Biochemist: A glutamate sits in the middle of this helical site, with a histidine and an arginine close by. What protein is it part of?

Structural biologist: A DUF3077 domain-containing protein from Candidatus Methylospira mobilis, and the binder is a nanobody. Every structure and outcome here is computed, and none comes from an assay.

Biochemist: The target sequence is: MNTPNTGEIRPKSVISFTEADELRGRVLLLVQNTSSVMTLASDLAHDYARDMRLSAIHADLAGAYDRLTHARELIVSVWGSAAEAADQGGRSHG

The starting nanobody is: DVQLVESGGGVVQPGGSLRLSCVASGYTVSSYNHGWYRQAPGKEREKVAHISIFGGTTYADSAKGRFTISRDESKNTVYLQMNSLRPEDTAAYYCRAFDVNDDKFYWGQGTLVTVSS

The two are predicted to dock like this:
């Protein structure tokens, strides 16, 4: 059963602050956990340098971490816009 | 104090090249993410290129194959090498840094690139 308003697929123009804040918080945890695992992989690759699979694991984790920092950067931008929109809604009464 | 100062813009003919520089102070360039953004008159600011703290790069489709973002830690500088320039590349170009630990953005004041015959 399709929903009514099939020409209106979640047409919200501005993410809510609550939605943006939840997304930001969840990605922050992912970035922190990935950093921790990446550090462990780096240490193991150093200690077991003859096993090139460990350095490959670290390299892949570093690439993932880089992309997650970029995603975090974008989410912070979205979050800032949502916070600004909420503040303007509260101030436009003046 | 975190500061970013762009330079290297100018007037160039189509097919020409320019190298933009973004000199950072107040932090080590490899500690933050960086991007080059541009804004043509009457248009929204758009990302052109991005480099993450471990050196991963991404590019807008309009820039792929022509532009290269890089950094030089000894000069604490982020670069944008722009080759095969086209009139539609005409814009103000801005460097942006993102502190991954503090979730803060810092912008330079921009450098103007004009591509015209």
């Amino acid at each position: 059963m399709n929903t009514p308003n099939t020409g209106e697929i979640r047409p919200k123009s501005v993410i809510s602050f609550t939605e943006a804040d939840e997304l930001r918080g969840r990605v922050l945890l992912l970035v922190q956990n990935t950093s921790s695992v990446m550090t462990l992989a780096s240490d193991l690759a150093h200690d077991y340098a003859r096993d090139m699979r460990l350095s490959a694991i670290h390299a892949d984790l570093a690439g993932a971490y880089d992309r997650l920092t970029h995603a975090r950067e974008l989410i912070v931008s979205v979050w800032g816009s949502a916070a600004e929109a909420a503040d303007q809604g509260g101030r436009s009464h003046g | 104090d975190v500061q970013l100062v762009e330079s290297g813009g100018g007037v160039v003919q189509p097919g020409g090249s320019l190298r933009l520089s973004c000199v950072a102070s107040g932090y080590t360039v490899s500690s933050y993410n960086h991007g080059w953004y541009r804004q043509a008159p009457g248009k929204e600011r758009e990302k052109v290129a991005h480099i993450s703290i471990f050196g991963g790069t991404t590019y807008a489709d309009s820039a792929k194959g022509r532009f290269t973002i890089s950094r030089d830690e000894s000069k604490n500088t982020v670069y944008l090498q722009m080759n095969s320039l086209r009139p539609e590349d005409t814009a103000a170009y801005y460097c942006r840094a993102f502190d991954v630990n503090d979730d803060k953005f810092y912008w330079g004041q921009g450098t103007l690139v004009t591509v015209s015959s």

How do they meet?

Structural biologist: Numbering runs sequentially along each chain, without an antibody scheme. That glutamate is the target's Glu73, on a helix whose contact face runs from Ala62 to Ser77. The nanobody's CDR2 covers the end around Tyr65 and Asp66, CDR1 meets the middle, and CDR3 lies over Arg72 and Val76, reaching across to Arg24.

Biochemist: What does the first round do, with N33L/F54Y in the nanobody?

Structural biologist: The pair is predicted to impair binding. Asn33 in CDR1 hydrogen-bonds to the target's Thr69 and Glu73, which a leucine side chain cannot do. Phe54 in CDR2 rests against the target's Met38, Ala62, Tyr65 and Asp66, where tyrosine would add a hydroxyl. The variant has no reliable pose, and either mutation could be responsible.

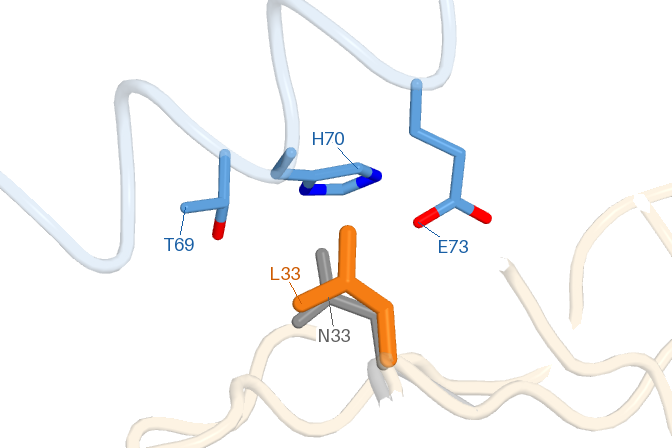
N33L overlaid on the earlier pose near Thr69, His70 and Glu73, with the old side chain gray, the new one orange and target residues blue. In every panel, a dashed line is a polar contact in that particular model; only those that persist from model to model count as bonds in the text.

Biochemist: And F105H, in CDR3?

Structural biologist: It is inferior by the score. Phe105 lies across the target's Glu73, Val76 and Ser77. Histidine's placement is uncertain, but its smaller, more polar ring probably covers the valine less well.

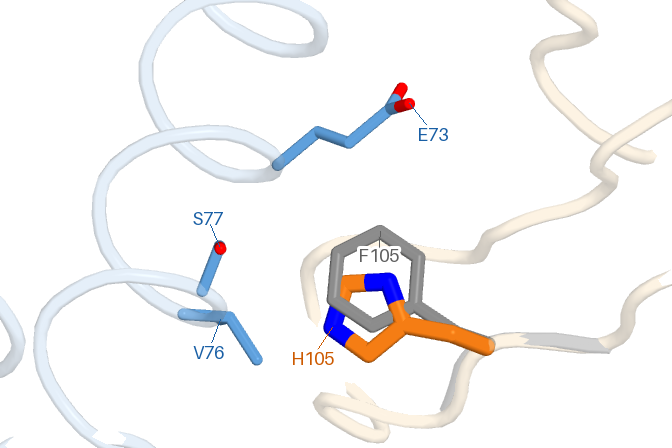
F105H overlaid on the earlier pose beside target Glu73, Val76 and Ser77.

Biochemist: How does F54H/V100K fare?

Structural biologist: We expect a weaker binder. Val100 in CDR3 touches the target's Thr69 and hydrogen-bonds through its backbone to Arg72. Lysine would bring positive charge near that arginine, while histidine would make position 54 more polar beside the target's Met38 and Ala62. No trustworthy complex emerges to test either idea.

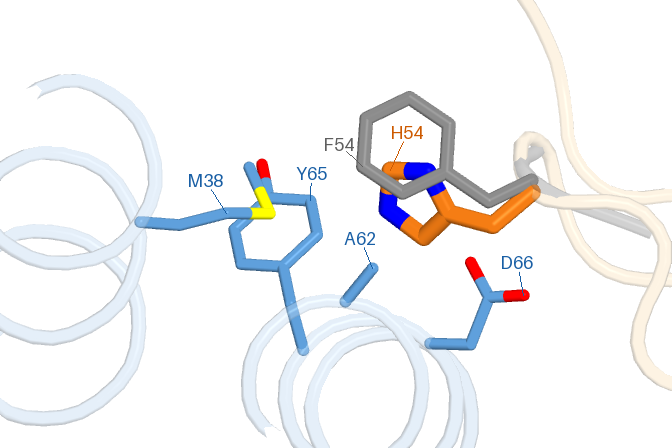
F54H overlaid on the earlier pose among target Met38, Ala62, Tyr65 and Asp66.

Biochemist: What about S52T/D103V?

Structural biologist: By the score, that is inferior. Asp103 in CDR3 forms salt bridges with the target's Arg24 and Arg72, and valine has no charge to offer them. Threonine also adds a methyl group where Ser52 in CDR2 meets the target's Asp66. I suspect the lost charge, but the pose is unresolved and the mutations come together.

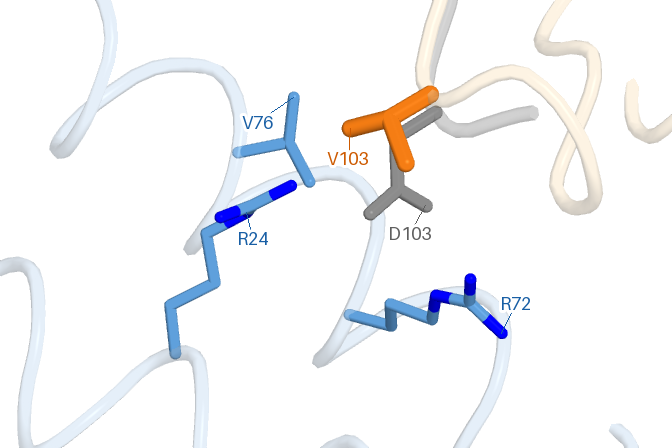
D103V overlaid on the earlier pose near target Arg24, Arg72 and Val76.

Biochemist: Next comes G55K/F105Y.

Structural biologist: Binding is predicted to be impaired. Gly55 in CDR2 offers a backbone hydrogen bond to the target's Asp66. Lysine might seem a natural partner for an aspartate, but it could restrict the loop's shape, and tyrosine adds a hydroxyl to the ring beside the target's Val76. Without a dependable pose, these remain possibilities.

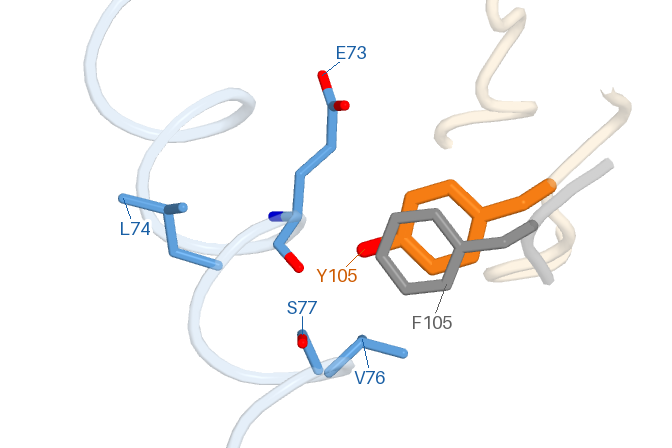
F105Y with target Glu73, Leu74, Val76 and Ser77.

Biochemist: What happens with F54M/V100I?

Structural biologist: This is expected to be a stronger binder, and it becomes the working design. Met54 keeps its side-chain contact and backbone hydrogen bond with the target's Asp66, though in this model it loses phenylalanine's contacts with Met38, Ala62 and Tyr65. Ile100 meets the target's Thr69 and Arg72 just as valine does. Both positions stay hydrophobic and may fit more comfortably, but the contacts don't explain the gain or say which mutation supplies it.

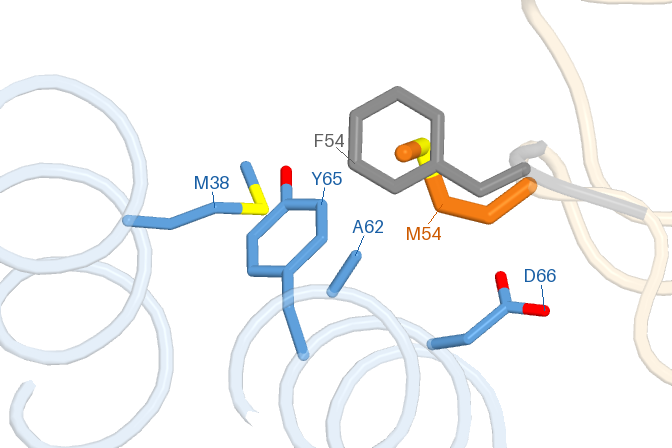
F54M with target Met38, Ala62, Tyr65 and Asp66.

Biochemist: On that background, what does H50S do?

Structural biologist: It is predicted to impair binding. His50 in CDR2 leans against the target's His70 and Glu73 and hydrogen-bonds to the glutamate. Serine only grazes His70, so it seems too short to fill the space.

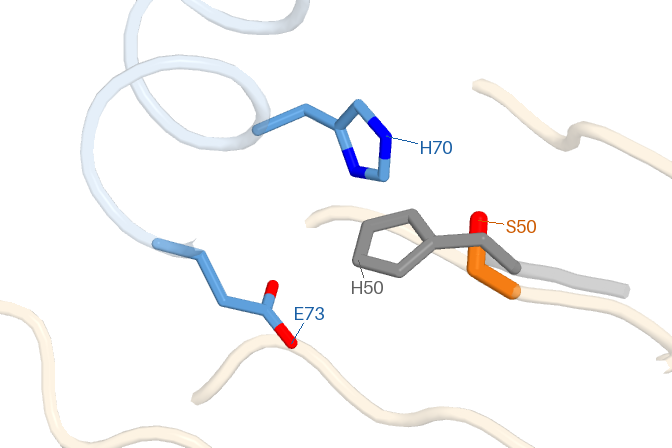
H50S beside target His70 and Glu73.

Biochemist: And N33K/F105H?

Structural biologist: That is far inferior by the score, with no credible docking. Lysine could in principle pair with the target's Glu73, but its long chain is unlikely to reproduce Asn33's hydrogen bonds to Thr69. Histidine again replaces the phenyl ring over the target's Val76. F105H alone costs less in the starting design, which suggests that Lys33 adds to the harm, although the backgrounds differ.

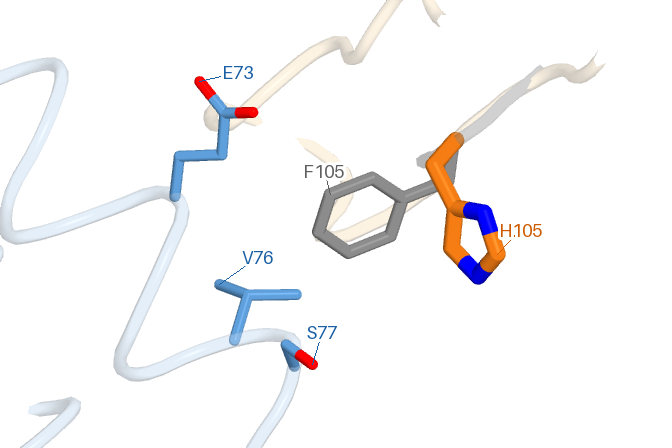
F105H overlaid on the earlier pose near target Glu73, Val76 and Ser77.

Biochemist: What of F98K, in CDR3?

Structural biologist: A much weaker binder is expected. Phe98 spreads over the target's Arg72, Glu73 and Val76. Lysine gives up that flat, nonpolar face and would put a positive charge near Arg72 as well as Glu73, though the model cannot place it with any assurance.

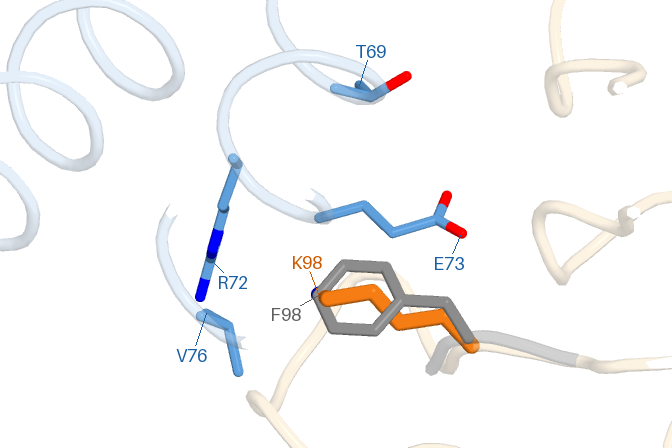
F98K overlaid on the earlier pose with target Thr69, Arg72, Glu73 and Val76.

Biochemist: Where does G55H/I100Q come out?

Structural biologist: It is inferior to the working design by the score. Histidine adds bulk where the Gly55 backbone binds the target's Asp66, and glutamine replaces a branched hydrocarbon against Thr69 with a polar chain. The binding mode is uncertain, so either could matter.

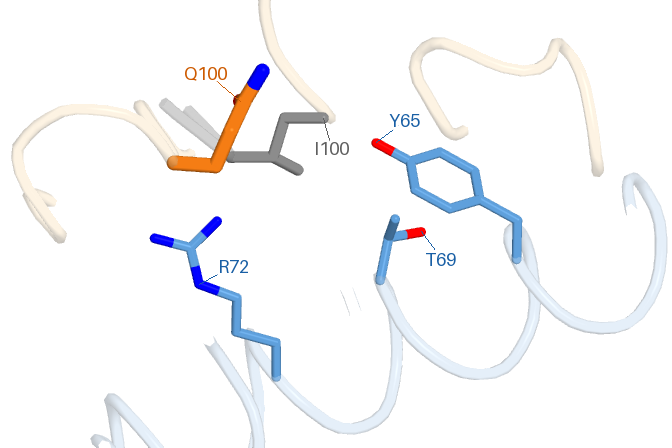
I100Q with target Tyr65, Thr69 and Arg72.

Biochemist: Then F98G?

Structural biologist: It is predicted to impair binding severely, and no convincing pose is found. Glycine leaves nothing to cover the target's Arg72, Glu73 and Val76, and may loosen CDR3. Since it adds no charge, losing the ring looks like a problem common to this mutation and F98K.

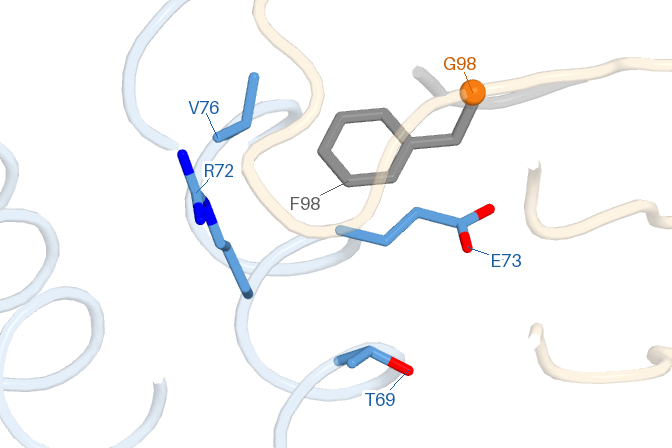
F98G overlaid on the earlier pose with target Thr69, Arg72, Glu73 and Val76.

Biochemist: How about N33Q/S52R?

Structural biologist: The variant is expected to be a weaker binder. Gln33 preserves asparagine's hydrogen bonds to the target's Thr69 and Glu73 and presses against Thr69 too. Arg52 reaches the target's Asp66, Arg67 and His70, forming a salt bridge with the aspartate. However, it sits close to the like charge of Arg67, and the nanobody's Gly55 loses its backbone bond to Asp66. Those costs may outweigh the added contacts, though neither mutation is tested alone.

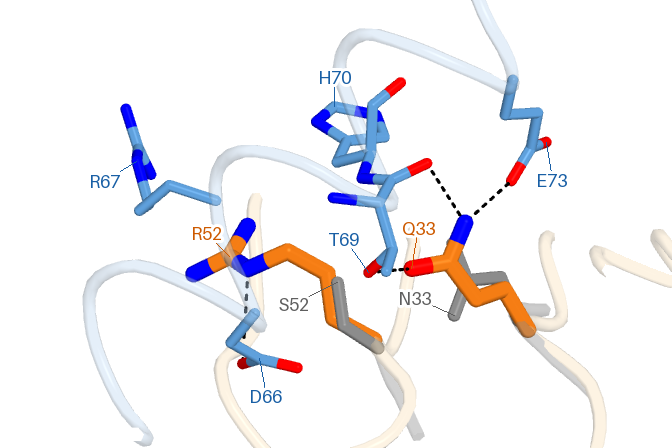
N33Q/S52R with target Asp66, Arg67, Thr69, His70 and Glu73.

Biochemist: What does H50Y give?

Structural biologist: By the score it is greatly inferior. Tyrosine's position cannot be pinned down, but it may be too long for the space histidine occupies against the target's His70 and Glu73. Together with the serine result, that suggests a spot selective for size.

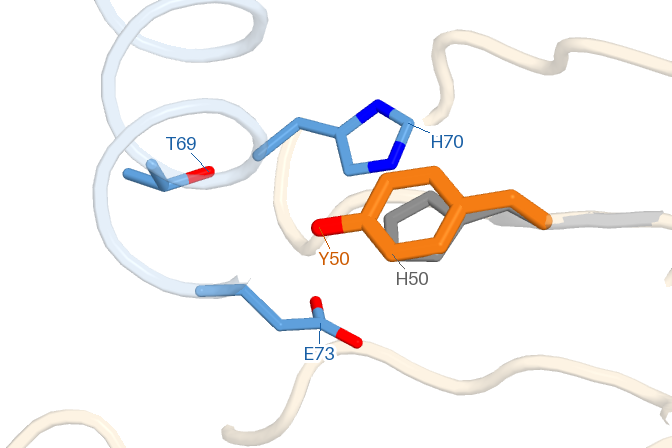
H50Y overlaid on the earlier pose near target Thr69, His70 and Glu73.

Biochemist: And G56F/F98V?

Structural biologist: Predicted binding is sharply impaired, with no settled arrangement of the chains. Gly56 in CDR2 also bonds through its backbone to the target's Asp66, and phenylalanine could crowd that loop. Valine at 98 is hydrophobic but offers much less surface to the target's Arg72, Glu73 and Val76. The other Phe98 replacements suggest this could suffice, so Gly56's share is unknown.

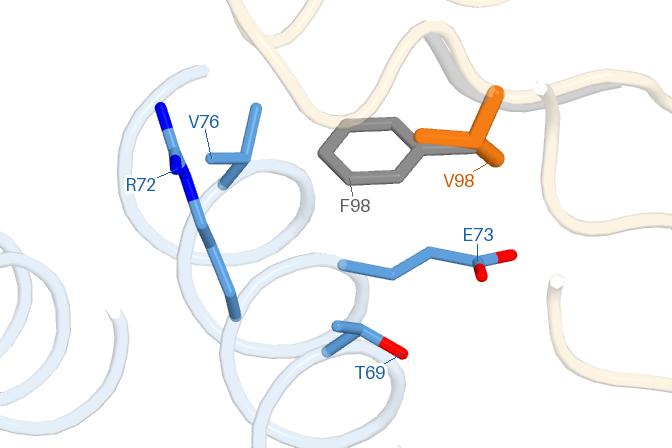
F98V overlaid on the earlier pose with target Thr69, Arg72, Glu73 and Val76.

Biochemist: What about N33F?

Structural biologist: It is expected to be a far weaker binder. A phenyl ring cannot make Asn33's hydrogen bonds to the target's Thr69 and Glu73, and it needs more room. The pose is unreliable, but this single mutation supports a preference for a compact polar residue here.

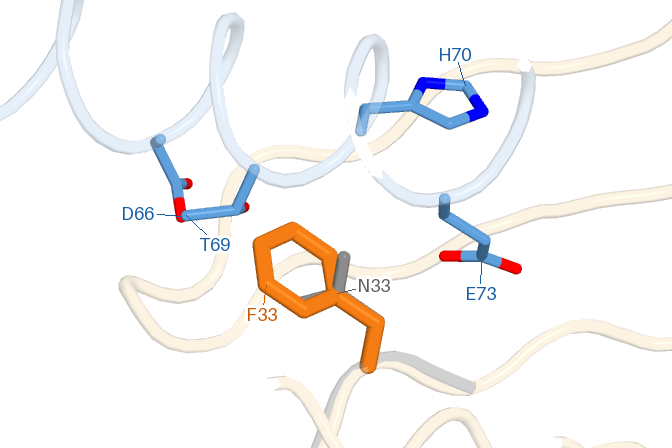
N33F overlaid on the earlier pose among target Asp66, Thr69, His70 and Glu73.

Biochemist: How does D103E do?

Structural biologist: It is superior by the score and joins the working design. Glu103 keeps the salt bridges to the target's Arg24 and Arg72 and the contact with Val76, and now also lies along Arg72. The extra methylene plausibly adds packing while preserving the charge. Elsewhere, the nanobody's Ser52 shifts from simply touching the target's Asp66 to hydrogen-bonding with it.

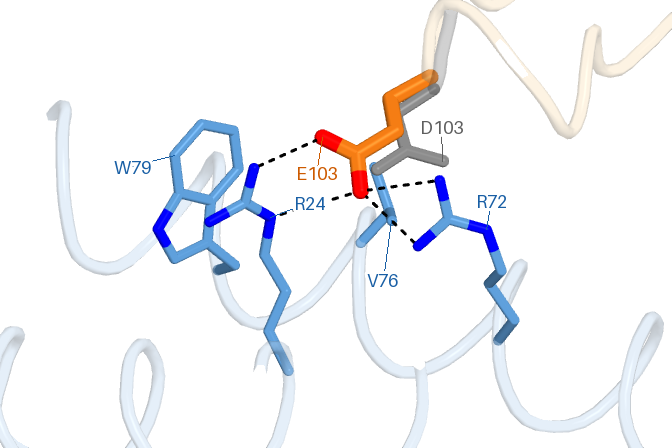
D103E with target Arg24, Arg72, Val76 and Trp79.

Biochemist: What follows from S52G/T58I, both in CDR2?

Structural biologist: The pair is predicted to improve binding, and both mutations are carried forward. Thr58 only brushes the target's His70, whereas Ile58 settles against Arg67 and His70. Gly52 gives up serine's hydrogen bond and scarcely meets Asp66. The nanobody's framework Lys47 gains a salt bridge to the target's Glu73, while His50 loses its hydrogen bond to that glutamate and Ile53 loses contact with Thr69. The new packing and charge pair may more than repay those losses, but I can't divide the credit between the mutations.

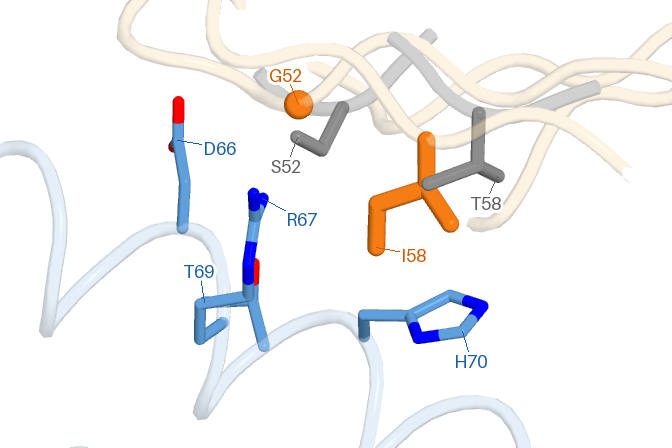
S52G/T58I with target Asp66, Arg67, Thr69 and His70.

Biochemist: And R96Q, in CDR3?

Structural biologist: We expect a much weaker binder, and the model finds no pose to trust. Arg96 forms a salt bridge with the target's Glu73, which the shorter, neutral glutamine cannot. Even with Lys47 available, the glutamate appears to need this partner.

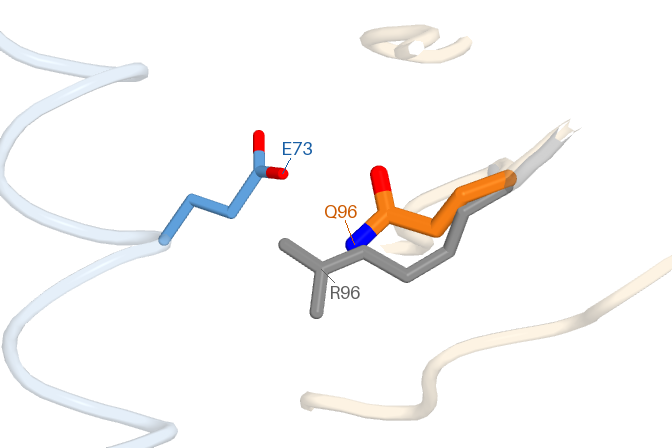
R96Q overlaid on the earlier pose beside target Glu73.

Biochemist: Which design is best overall?

Structural biologist: The one carrying S52G/F54M/T58I/V100I/D103E. It is far superior to the start by the score, and its interface is predicted with confidence. In this model, Met54 does reach the target's Met38, Ala62 and Tyr65.

Its sequence is: DVQLVESGGGVVQPGGSLRLSCVASGYTVSSYNHGWYRQAPGKEREKVAHIGIMGGTIYADSAKGRFTISRDESKNTVYLQMNSLRPEDTAAYYCRAFDINDEKFYWGQGTLVTVSS

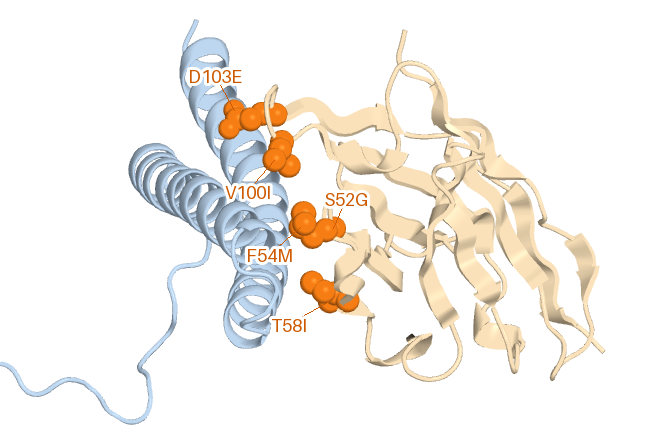
The whole final complex, with the target pale blue, the nanobody pale orange and the side chains that differ from the start as orange spheres.

Biochemist: So what does this target want from a binder?

Structural biologist: The predictions favor a polar center with nonpolar cover around it. The target's Glu73 is served by the nanobody's Arg96, Asn33 and Lys47, with Asn33 also bonding to Thr69. Its Arg24 and Arg72 suit an acid at 103, preferably glutamate, and its His70 suits a histidine at 50. Phenylalanines at 98 and 105 are favored over the patch around the target's Val76.

With less certainty, because these positions only change in pairs, the predictions favor methionine at 54, isoleucines at 58 and 100, and glycines at 52, 55 and 56, in a loop whose backbone binds the target's Asp66.

The clearest things to avoid are losing the ring at 98, neutralizing 96, putting a bulky hydrophobe at 33, and shrinking or enlarging 50. Adding positive charge near the target's Arg67 or Arg72 also looks unfavorable, even with an acidic residue close by.